# Reading an Interface: Paired Edits on a Small Binder

The target is an ABC-type transport auxiliary lipoprotein component domain-containing protein from Vibrio. The chain shown may be one domain of it.

Target sequence: MKRVLLGCVFLLAGCAGQSATSHQSYLLPDVNQTNLVTSSAPLLVVEVELAPYLDVNGIVYRTSSTEVVEAKQNTWAMDAGDMVQRQVIAMLRTMQSQYWPVDPNPSLKLADQPKLLIKLDKFNGSVAGNAEVSGEWLLLSQSGEIIKGEGYNHTVALEQDGYAALVTALSQALSLTISDVSKQI

The site combines strand residues (Tyr61, Thr63, Val69, Glu70, Gly129), loop residues (Thr21, Ala71, Lys72, Gln73, Val127, Ala128, Leu158, Asp161, Gly162) and one helix residue, Tyr163. It is therefore part greasy, part polar, with charges of both signs.

The binder is a 66-residue minibinder.

Starting binder sequence: DDDDDADDDAEVEAVVRRVVAYEAEAGSEEEAEEIRAELQRLIRQHSGPRRRRLEEFEGFFNFITQ

A model of the two together, with the target as the first chain:
Amino acid sequence: MKRVLLGCVFLLAGCAGQSATSHQSYLLPDVNQTNLVTSSAPLLVVEVELAPYLDVNGIVYRTSSTEVVEAKQNTWAMDAGDMVQRQVIAMLRTMQSQYWPVDPNPSLKLADQPKLLIKLDKFNGSVAGNAEVSGEWLLLSQSGEIIKGEGYNHTVALEQDGYAALVTALSQALSLTISDVSKQI
Amino acid sequence: DDDDDADDDAEVEAVVRRVVAYEAEAGSEEEAEEIRAELQRLIRQHSGPRRRRLEEFEGFFNFITQ
Repeated sequence: MKRVLLGCVFLLAGCAGQSATSHQSYLLPDVNQTNLVTSSAPLLVVEVELAPYLDVNGIVYRTSSTEVVEAKQNTWAMDAGDMVQRQVIAMLRTMQSQYWPVDPNPSLKLADQPKLLIKLDKFNGSVAGNAEVSGEWLLLSQSGEIIKGEGYNHTVALEQDGYAALVTALSQALSLTISDVSKQI
Repeated sequence: DDDDDADDDAEVEAVVRRVVAYEAEAGSEEEAEEIRAELQRLIRQHSGPRRRRLEEFEGFFNFITQ
């Protein structure tokens, strides 16, 4: 038994290299603030559009003004577009009281409702040590006319190394975006 | 002197591409230690814009490797 345990220790030392290949999956942090609005408020249909290079499973880093890399071992735990869509709706419910934001739903007569379109052109880390969230939002009337729109560009410094810190910073930059939107709708 | 600058630029960009490839292709712990050692070596050997670029990618490499 004692000599067999020594052999097991030797095998455990050989497994140290496997930890360098472990995969990690992430979600944006929960929105835990109390809602400012209830479902009795007028509906707002919320639609989030990711740029195609962001609509991938790996978390994205910008490595130059024209280059990005998709992380192989650090991924979103669900479809990135769906995750951001859910997060935006949850954030809007805590930041303004004019509208009850909802997903697009074919069972609702949503053509009669105003729409908030949020386009993300950046949702990434950068080699400079920041999270970047940028794009454009549009508020559309129930008839499809543009009521208001604005470009947005938020940069949040990473507080420590690792993808967990990036995910936190991305959520913070997204929250700044939704705070801006909430003030103008 | 132009040849020295081109050689210096080439070796800086080679390690930068190794860092990016490491993240894109799920590199090993051994590859990570090799890249870290090379970044540190080049940082000690360069100054000015080359050193700043190397330090930026060292920072990025620290983010992606924990």

Its first helix places Val20 and Glu23 near target Val69, with Ala26 just beyond in a loop. Its third helix brings Glu56, Phe57, Phe60, Phe63 and Ile64 to the rest of the site. All edits below are to the binder. "The parent" is the best design so far, and each mutant is compared with it. Structures and outcomes alike are computed predictions; no assay stands behind them.

## 1. Ala24 to Leu, Phe60 to Leu

If we make Ala24 to Leu and Phe60 to Leu together, do we lose predicted affinity?

Result: Yes, predicted affinity falls, and by a large margin. The parent stays.

In the parent, Ala24 lightly touches target Val69, Glu70 and Lys72, while Phe60 rests against target Tyr61 and Val127. The mutant has no reliable modelled placement, so its new contacts can't be read. Losing an aromatic ring beside Tyr61 may contribute, but the two edits can't be separated.

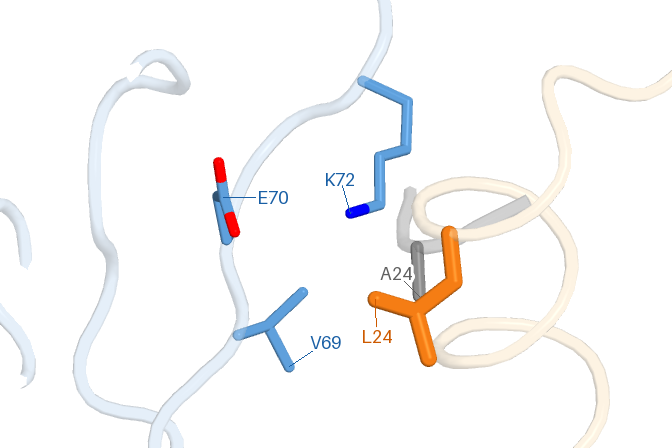
Ala24 to Leu beside target Val69, Glu70 and Lys72, with the old side chain gray, the new one orange and the target's residues blue. Here and below, any dashes link polar atoms that lie close in one sampled model; the text goes by what most predictions agree on, which may be fewer bonds.

## 2. Glu29 to Ser, Glu56 to Phe

Report the expected binding outcome of Glu29 to Ser with Glu56 to Phe, relative to the parent.

Result: Likely impaired, and severely. The parent stays.

Glu29, on helix 2, only grazes target Ala20. Glu56, on helix 3, lies against target Val127. The mutant's pose is too uncertain to show what replaces these contacts. Phe is larger than Glu and uncharged, which may not suit position 56, though Ser29 changes at the same time.

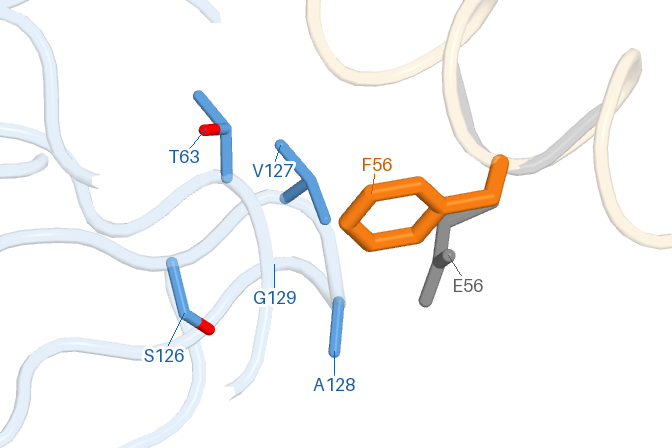
Glu56 to Phe, laid onto the earlier design's pose, near target Thr63, Ser126, Val127, Ala128 and Gly129.

## 3. Phe63 to Glu, Ile64 to Leu

Tell me whether Phe63 to Glu and Ile64 to Leu affect how the binder is predicted to bind the target.

Result: They seem to: predicted binding weakens, plainly. The parent stays.

Phe63 packs against target Leu158 and Asp161, and its neighbor Ile64 against target Tyr163. No trustworthy contacts emerge for the mutant. One plausible reason is charge: Glu63 would bring a negative group towards the negative Asp161.

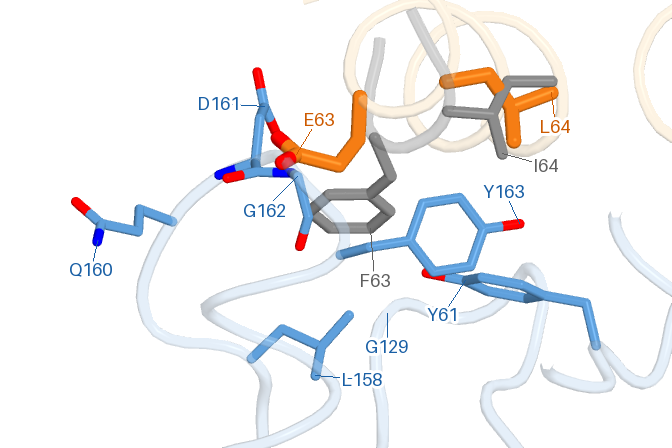
Phe63 to Glu and Ile64 to Leu, laid onto the earlier design's pose, near target Leu158, Asp161, Gly162 and Tyr163.

## 4. Glu23 to Asp, Glu56 to Ile

Could you please describe how the mutant with Glu23 to Asp and Glu56 to Ile is predicted to fare against the parent?

Result: It is predicted to fare far worse. The parent stays.

Glu23 is busy in the parent: it packs on target Val69, Ala71 and Tyr163, hydrogen-bonds to Tyr163, and pairs backbone to backbone with Lys72. Glu56 leans on target Val127. The mutant's interface can't be modelled with confidence. Asp is shorter than Glu and may reach less far, but Ile56 could equally be responsible.

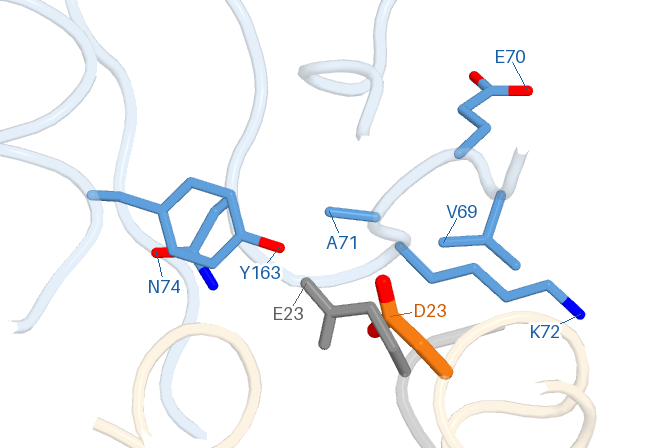
Glu23 to Asp near target Val69, Glu70, Ala71, Lys72 and Tyr163.

## 5. Ala24 to Leu, Phe57 to Leu

Is the pair Ala24 to Leu and Phe57 to Leu predicted to be harmful or helpful to the complex with the target?

Result: Harmful, by a large predicted margin. The parent stays.

Ala24 makes only light contact with target Val69, Glu70 and Lys72. Phe57 does more, packing on target Thr63 and Val127. The model gives no dependable view of either Leu at the interface. Leu24 is bulkier than Ala and may crowd this spot, but the loss of the Phe57 ring is an equally open explanation.

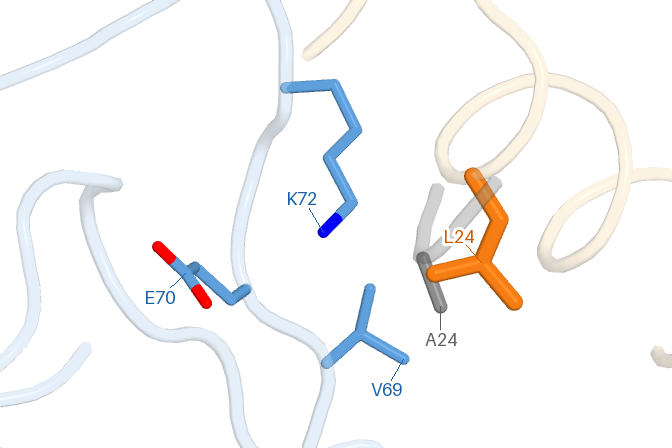
Ala24 to Leu near target Val69, Glu70 and Lys72.

## 6. Glu23 to Arg, Phe60 to Ser

If we make Glu23 to Arg and Phe60 to Ser, do we lose predicted affinity?

Result: Yes, the predicted loss is large. The parent stays.

Glu23 has its packing and hydrogen bonds around target Val69, Ala71, Lys72 and Tyr163; Phe60 covers target Tyr61 and Val127. The replacements have no reliable pose. Ser is small and polar, so it probably can't fill in for Phe60, while the effect of Arg23 remains unresolved.

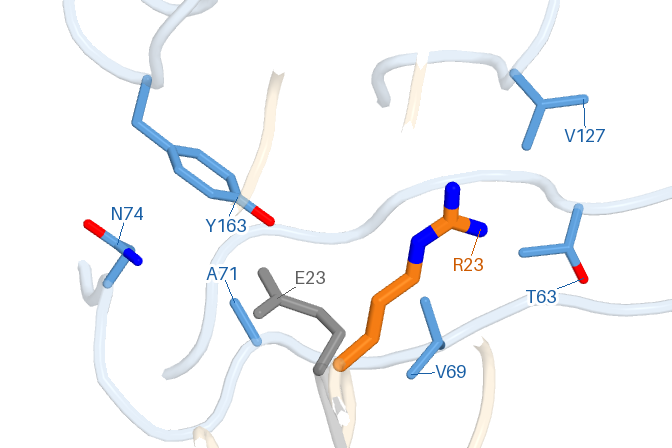
Glu23 to Arg, laid onto the earlier design's pose, near target Val69, Ala71, Asn74 and Tyr163.

## 7. Glu23 to Phe, Phe57 to Leu

Report the expected binding outcome of Glu23 to Phe with Phe57 to Leu, relative to the parent.

Result: Likely impaired, again by a wide margin. The parent stays.

The edits remove Glu23, with its hydrogen bond to target Tyr163, and Phe57, with its packing on target Thr63 and Val127. What the mutant does instead is unclear from the model. Phe23 can't restore the charge or polarity of Glu, which may matter, but Leu57 is also present.

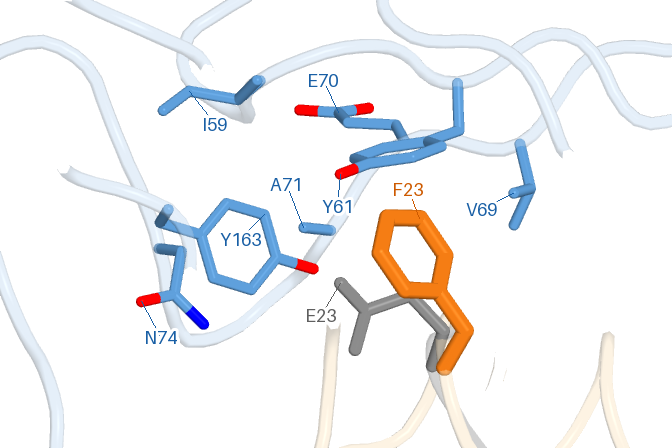
Glu23 to Phe near target Tyr61, Val69, Ala71 and Tyr163.

## 8. Glu23 to Trp, Phe57 to Thr

Tell me whether Glu23 to Trp and Phe57 to Thr affect how the binder is predicted to bind the target.

Result: They seem to: predicted binding weakens greatly. The parent stays.

The same two parent residues are replaced, with their contacts to target Val69, Ala71, Lys72 and Tyr163 on one side and Thr63 and Val127 on the other. No confident interface can be drawn for the mutant. Thr is much smaller than Phe and probably leaves the greasy surface of Val127 less covered; Trp23's share is unknown.

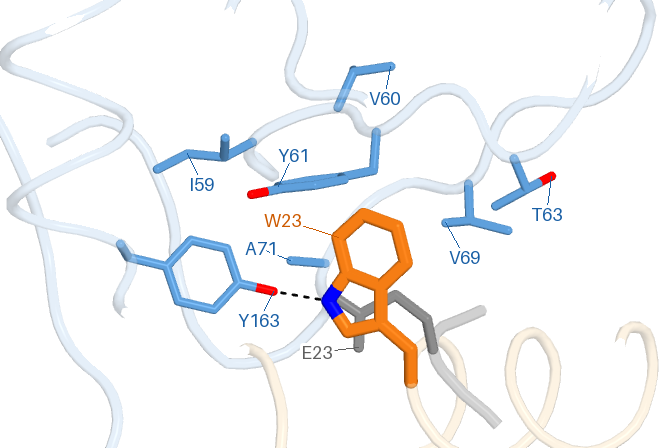
Glu23 to Trp near target Tyr61, Thr63, Val69, Ala71 and Tyr163.

## 9. Glu56 to Asp, Phe63 to Arg

Could you please describe how the mutant with Glu56 to Asp and Phe63 to Arg is predicted to fare against the parent?

Result: It is predicted to fare far better. Both edits are carried forward, and this mutant becomes the parent.

Glu56 packed on target Val127; Asp56 only brushes it. Phe63 packed on target Leu158 and Asp161. Arg63 keeps Asp161, adds Gly129, and hydrogen-bonds through its side chain to the backbone of Val127. Its own backbone pairs with that of Gly162, and Ile64 now also reaches Tyr61. A positive side chain near the negative Asp161 is a likely advantage, though Asp56 came along too.

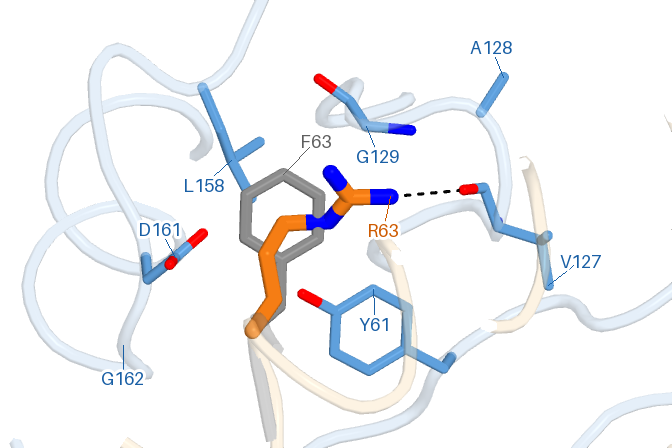
Phe63 to Arg near target Val127, Gly129, Leu158, Asp161 and Gly162.

## 10. Val20 to Arg, Glu58 to Leu

Is the pair Val20 to Arg and Glu58 to Leu predicted to be harmful or helpful to the complex with the target?

Result: Harmful, by a large predicted margin. The parent stays.

Val20 packs on target Thr63 and Val69. Arg20 keeps both and adds a hydrogen bond to Thr63 and a salt bridge with Glu67. Position 58 has no steady target contact before or after. The listed contacts look richer, so they don't explain the loss.

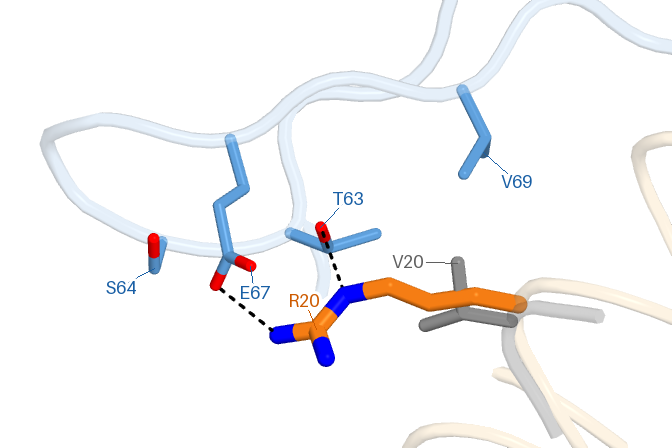
Val20 to Arg near target Thr63, Ser64, Glu67 and Val69.

## 11. Asp7 to Glu, Val20 to Arg

If we make Asp7 to Glu and Val20 to Arg, do we lose predicted affinity?

Result: Yes, predicted affinity falls, plainly. The parent stays.

Position 7 has no steady target contact in either design. Arg20 again bonds to target Thr63 and forms a salt bridge with Glu67, and its side chain also hydrogen-bonds to the backbone of Val68. It no longer packs steadily on Val69. Giving up that greasy contact for a charged side chain may cost more than it returns.

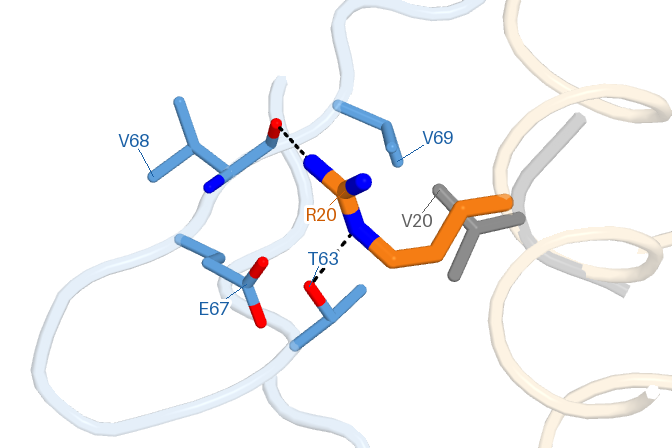
Val20 to Arg near target Thr63, Glu67, Val68 and Val69.

## 12. Glu23 to Ala, Ile64 to Val

Report the expected binding outcome of Glu23 to Ala with Ile64 to Val, relative to the parent.

Result: Likely improved, plainly. Both edits are carried forward, and this mutant becomes the parent.

Glu23 gives up its packing on target Val69 and Ala71, its hydrogen bond to Tyr163 and its backbone pairing with Lys72; Ala23 makes only light contacts. The backbone pairing passes to neighboring Ala24, while Ala26 stops packing on Lys72. Val64 keeps Ile64's packing on Tyr61 and Tyr163. The contacts alone don't explain the gain.

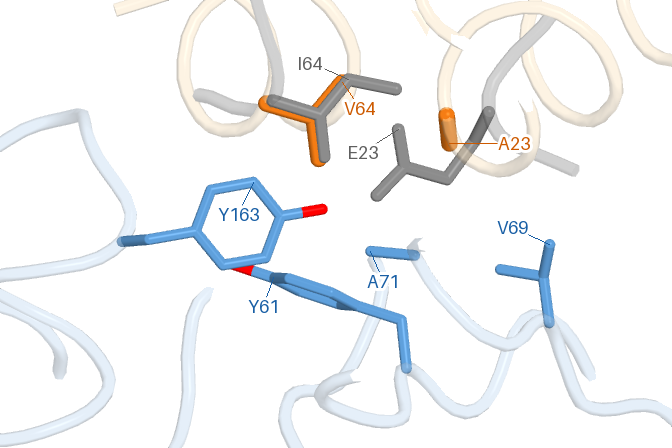
Glu23 to Ala and Ile64 to Val near target Tyr61, Val69, Ala71 and Tyr163.

## 13. Arg63 to Tyr, Gln66 to Asn

Tell me whether Arg63 to Tyr and Gln66 to Asn affect how the binder is predicted to bind the target.

Result: They seem to: predicted binding weakens, plainly. The parent stays.

Tyr63 still packs on target Gly129 and Asp161, adds Leu158, and keeps the backbone pairing with Gly162. It loses Arg63's hydrogen bond to the backbone of Val127. Asn66 keeps Gln66's packing on Asp161 and gains a hydrogen bond to it. The missing positive charge at 63 may outweigh that gain.

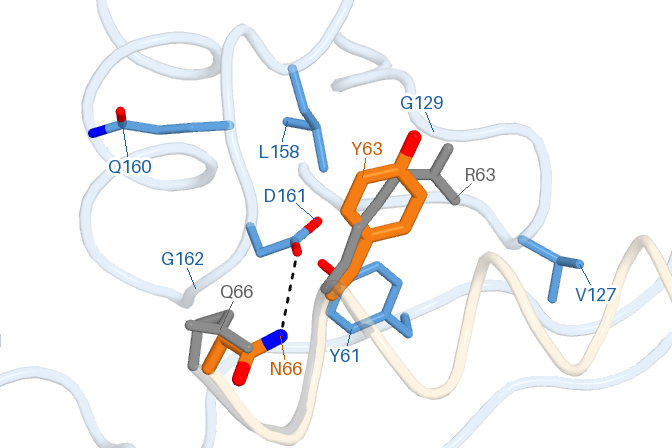
Arg63 to Tyr and Gln66 to Asn near target Val127, Gly129, Leu158, Asp161 and Gly162.

## 14. Ala24 to Ser, Arg63 to Ile

Could you please describe how the mutant with Ala24 to Ser and Arg63 to Ile is predicted to fare against the parent?

Result: It is predicted to fare worse, plainly. The parent stays.

Ser24 keeps the backbone pairing with target Lys72, and its side chain adds a hydrogen bond to the backbone of Glu70. Ile63 keeps Asp161 and the pairing with Gly162 and gains Leu158, but loses Gly129 and the bond to Val127's backbone. Ile has neither charge nor polarity to replace what Arg offered, a probable factor.

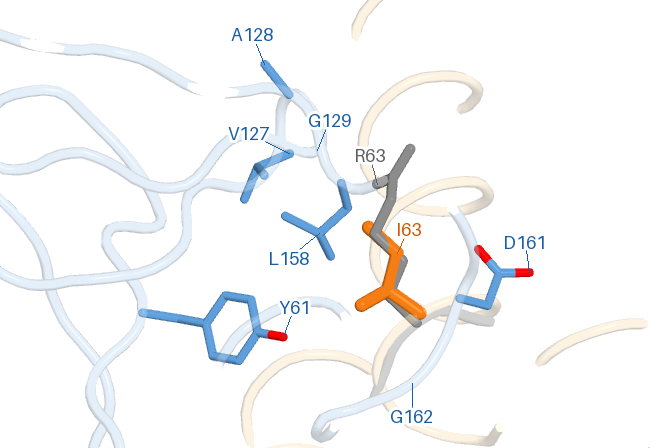
Arg63 to Ile near target Val127, Gly129, Leu158, Asp161 and Gly162.

## 15. Ala26 to Pro, Phe57 to Ile

Is the pair Ala26 to Pro and Phe57 to Ile predicted to be harmful or helpful to the complex with the target?

Result: Harmful, plainly, by prediction. The parent stays.

Pro26 still packs on target Gln73, as Ala26 did. Phe57 packed on target Thr63 and Val127, whereas Ile57 only skims Val127, and nearby Phe60 loses its own packing on Thr63. Ile is smaller than Phe and lacks its ring, which may explain the thinner contact.

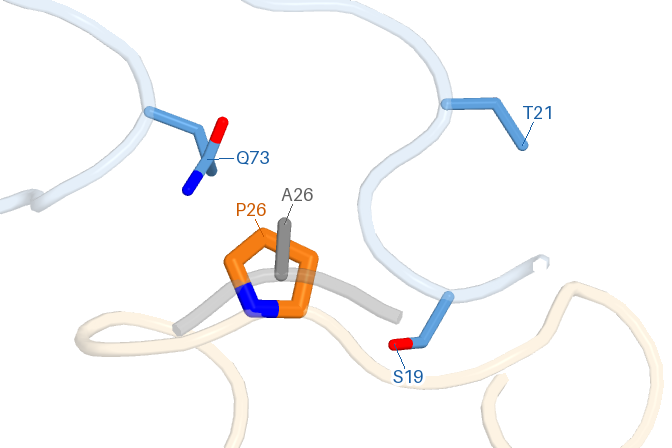
Ala26 to Pro near target Ser19, Thr21 and Gln73.

## 16. Ala26 to His, Asp56 to Trp

If we make Ala26 to His and Asp56 to Trp, do we lose predicted affinity?

Result: Yes, the predicted drop is large. The parent stays.

Ala26 packs on target Gln73, and Asp56 touches Val127 only lightly. The mutant's placement is too uncertain to read. Both new side chains are much bulkier than the old, so crowding is possible at either position.

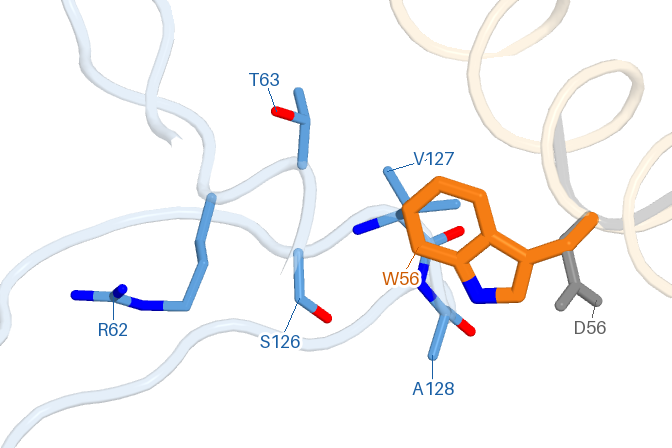
Asp56 to Trp, laid onto the earlier design's pose, near target Thr63, Ser126, Val127 and Ala128.

## 17. Phe57 to Met, Val64 to Pro

Report the expected binding outcome of Phe57 to Met with Val64 to Pro, relative to the parent.

Result: Likely impaired, and severely. The parent stays.

Phe57 packs on target Thr63 and Val127, and Val64 on target Tyr61 and Tyr163. Neither replacement has a dependable modelled contact. Pro generally fits poorly within a helix, so Pro64 may disturb helix 3, but Met57 also removes an aromatic ring.

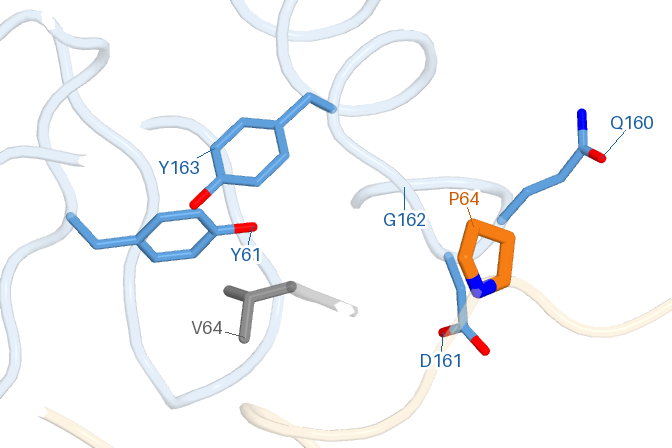
Val64 to Pro, laid onto the earlier design's pose, near target Tyr61, Asp161, Gly162 and Tyr163.

## The best design

The overall best is the mutant from section 12. It carries Glu23 to Ala, Glu56 to Asp, Phe63 to Arg and Ile64 to Val, and is predicted to bind far better than the starting design.

Final binder sequence: DDDDDADDDAEVEAVVRRVVAYAAEAGSEEEAEEIRAELQRLIRQHSGPRRRRLEDFEGFFNRVTQ

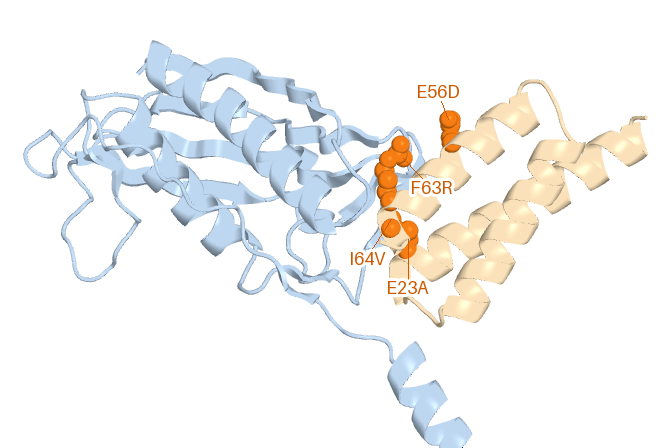
The whole final complex, with the target pale blue, the binder pale orange and the side chains that differ from the start as orange spheres.

## What this target wants from a binder

Every mutant carried two edits, so these lessons are what the predictions favor, not isolated effects.

The greasy core is the firmest theme. Phe57 and Phe60 cover target Tyr61, Thr63 and Val127, and every replacement tried there (Leu, Thr, Ile or Met at 57; Leu or Ser at 60) came with a predicted loss. Keep large aromatic side chains at both. Val20 suits Thr63 and Val69; Arg lost there twice, despite its salt bridge with Glu67.

Position 63 favors Arg, beside Asp161 and the backbone of Val127. Glu, Tyr and Ile all accompanied losses. Position 64 wants a modest greasy side chain against Tyr61 and Tyr163: Val serves, and Pro is best avoided.

Near Lys72, small residues look safest. Ala appears in the best design at 23 and 24, while bulkier choices at either came with losses. At 56, Asp is favored over Phe, Ile or Trp, although it barely meets the target. Ala26 and Gln66 are best left alone for now, since their replacements were never tested apart from riskier partners.

Above all, don't count contacts and stop there: some mutants gained bonds and were still predicted to bind worse.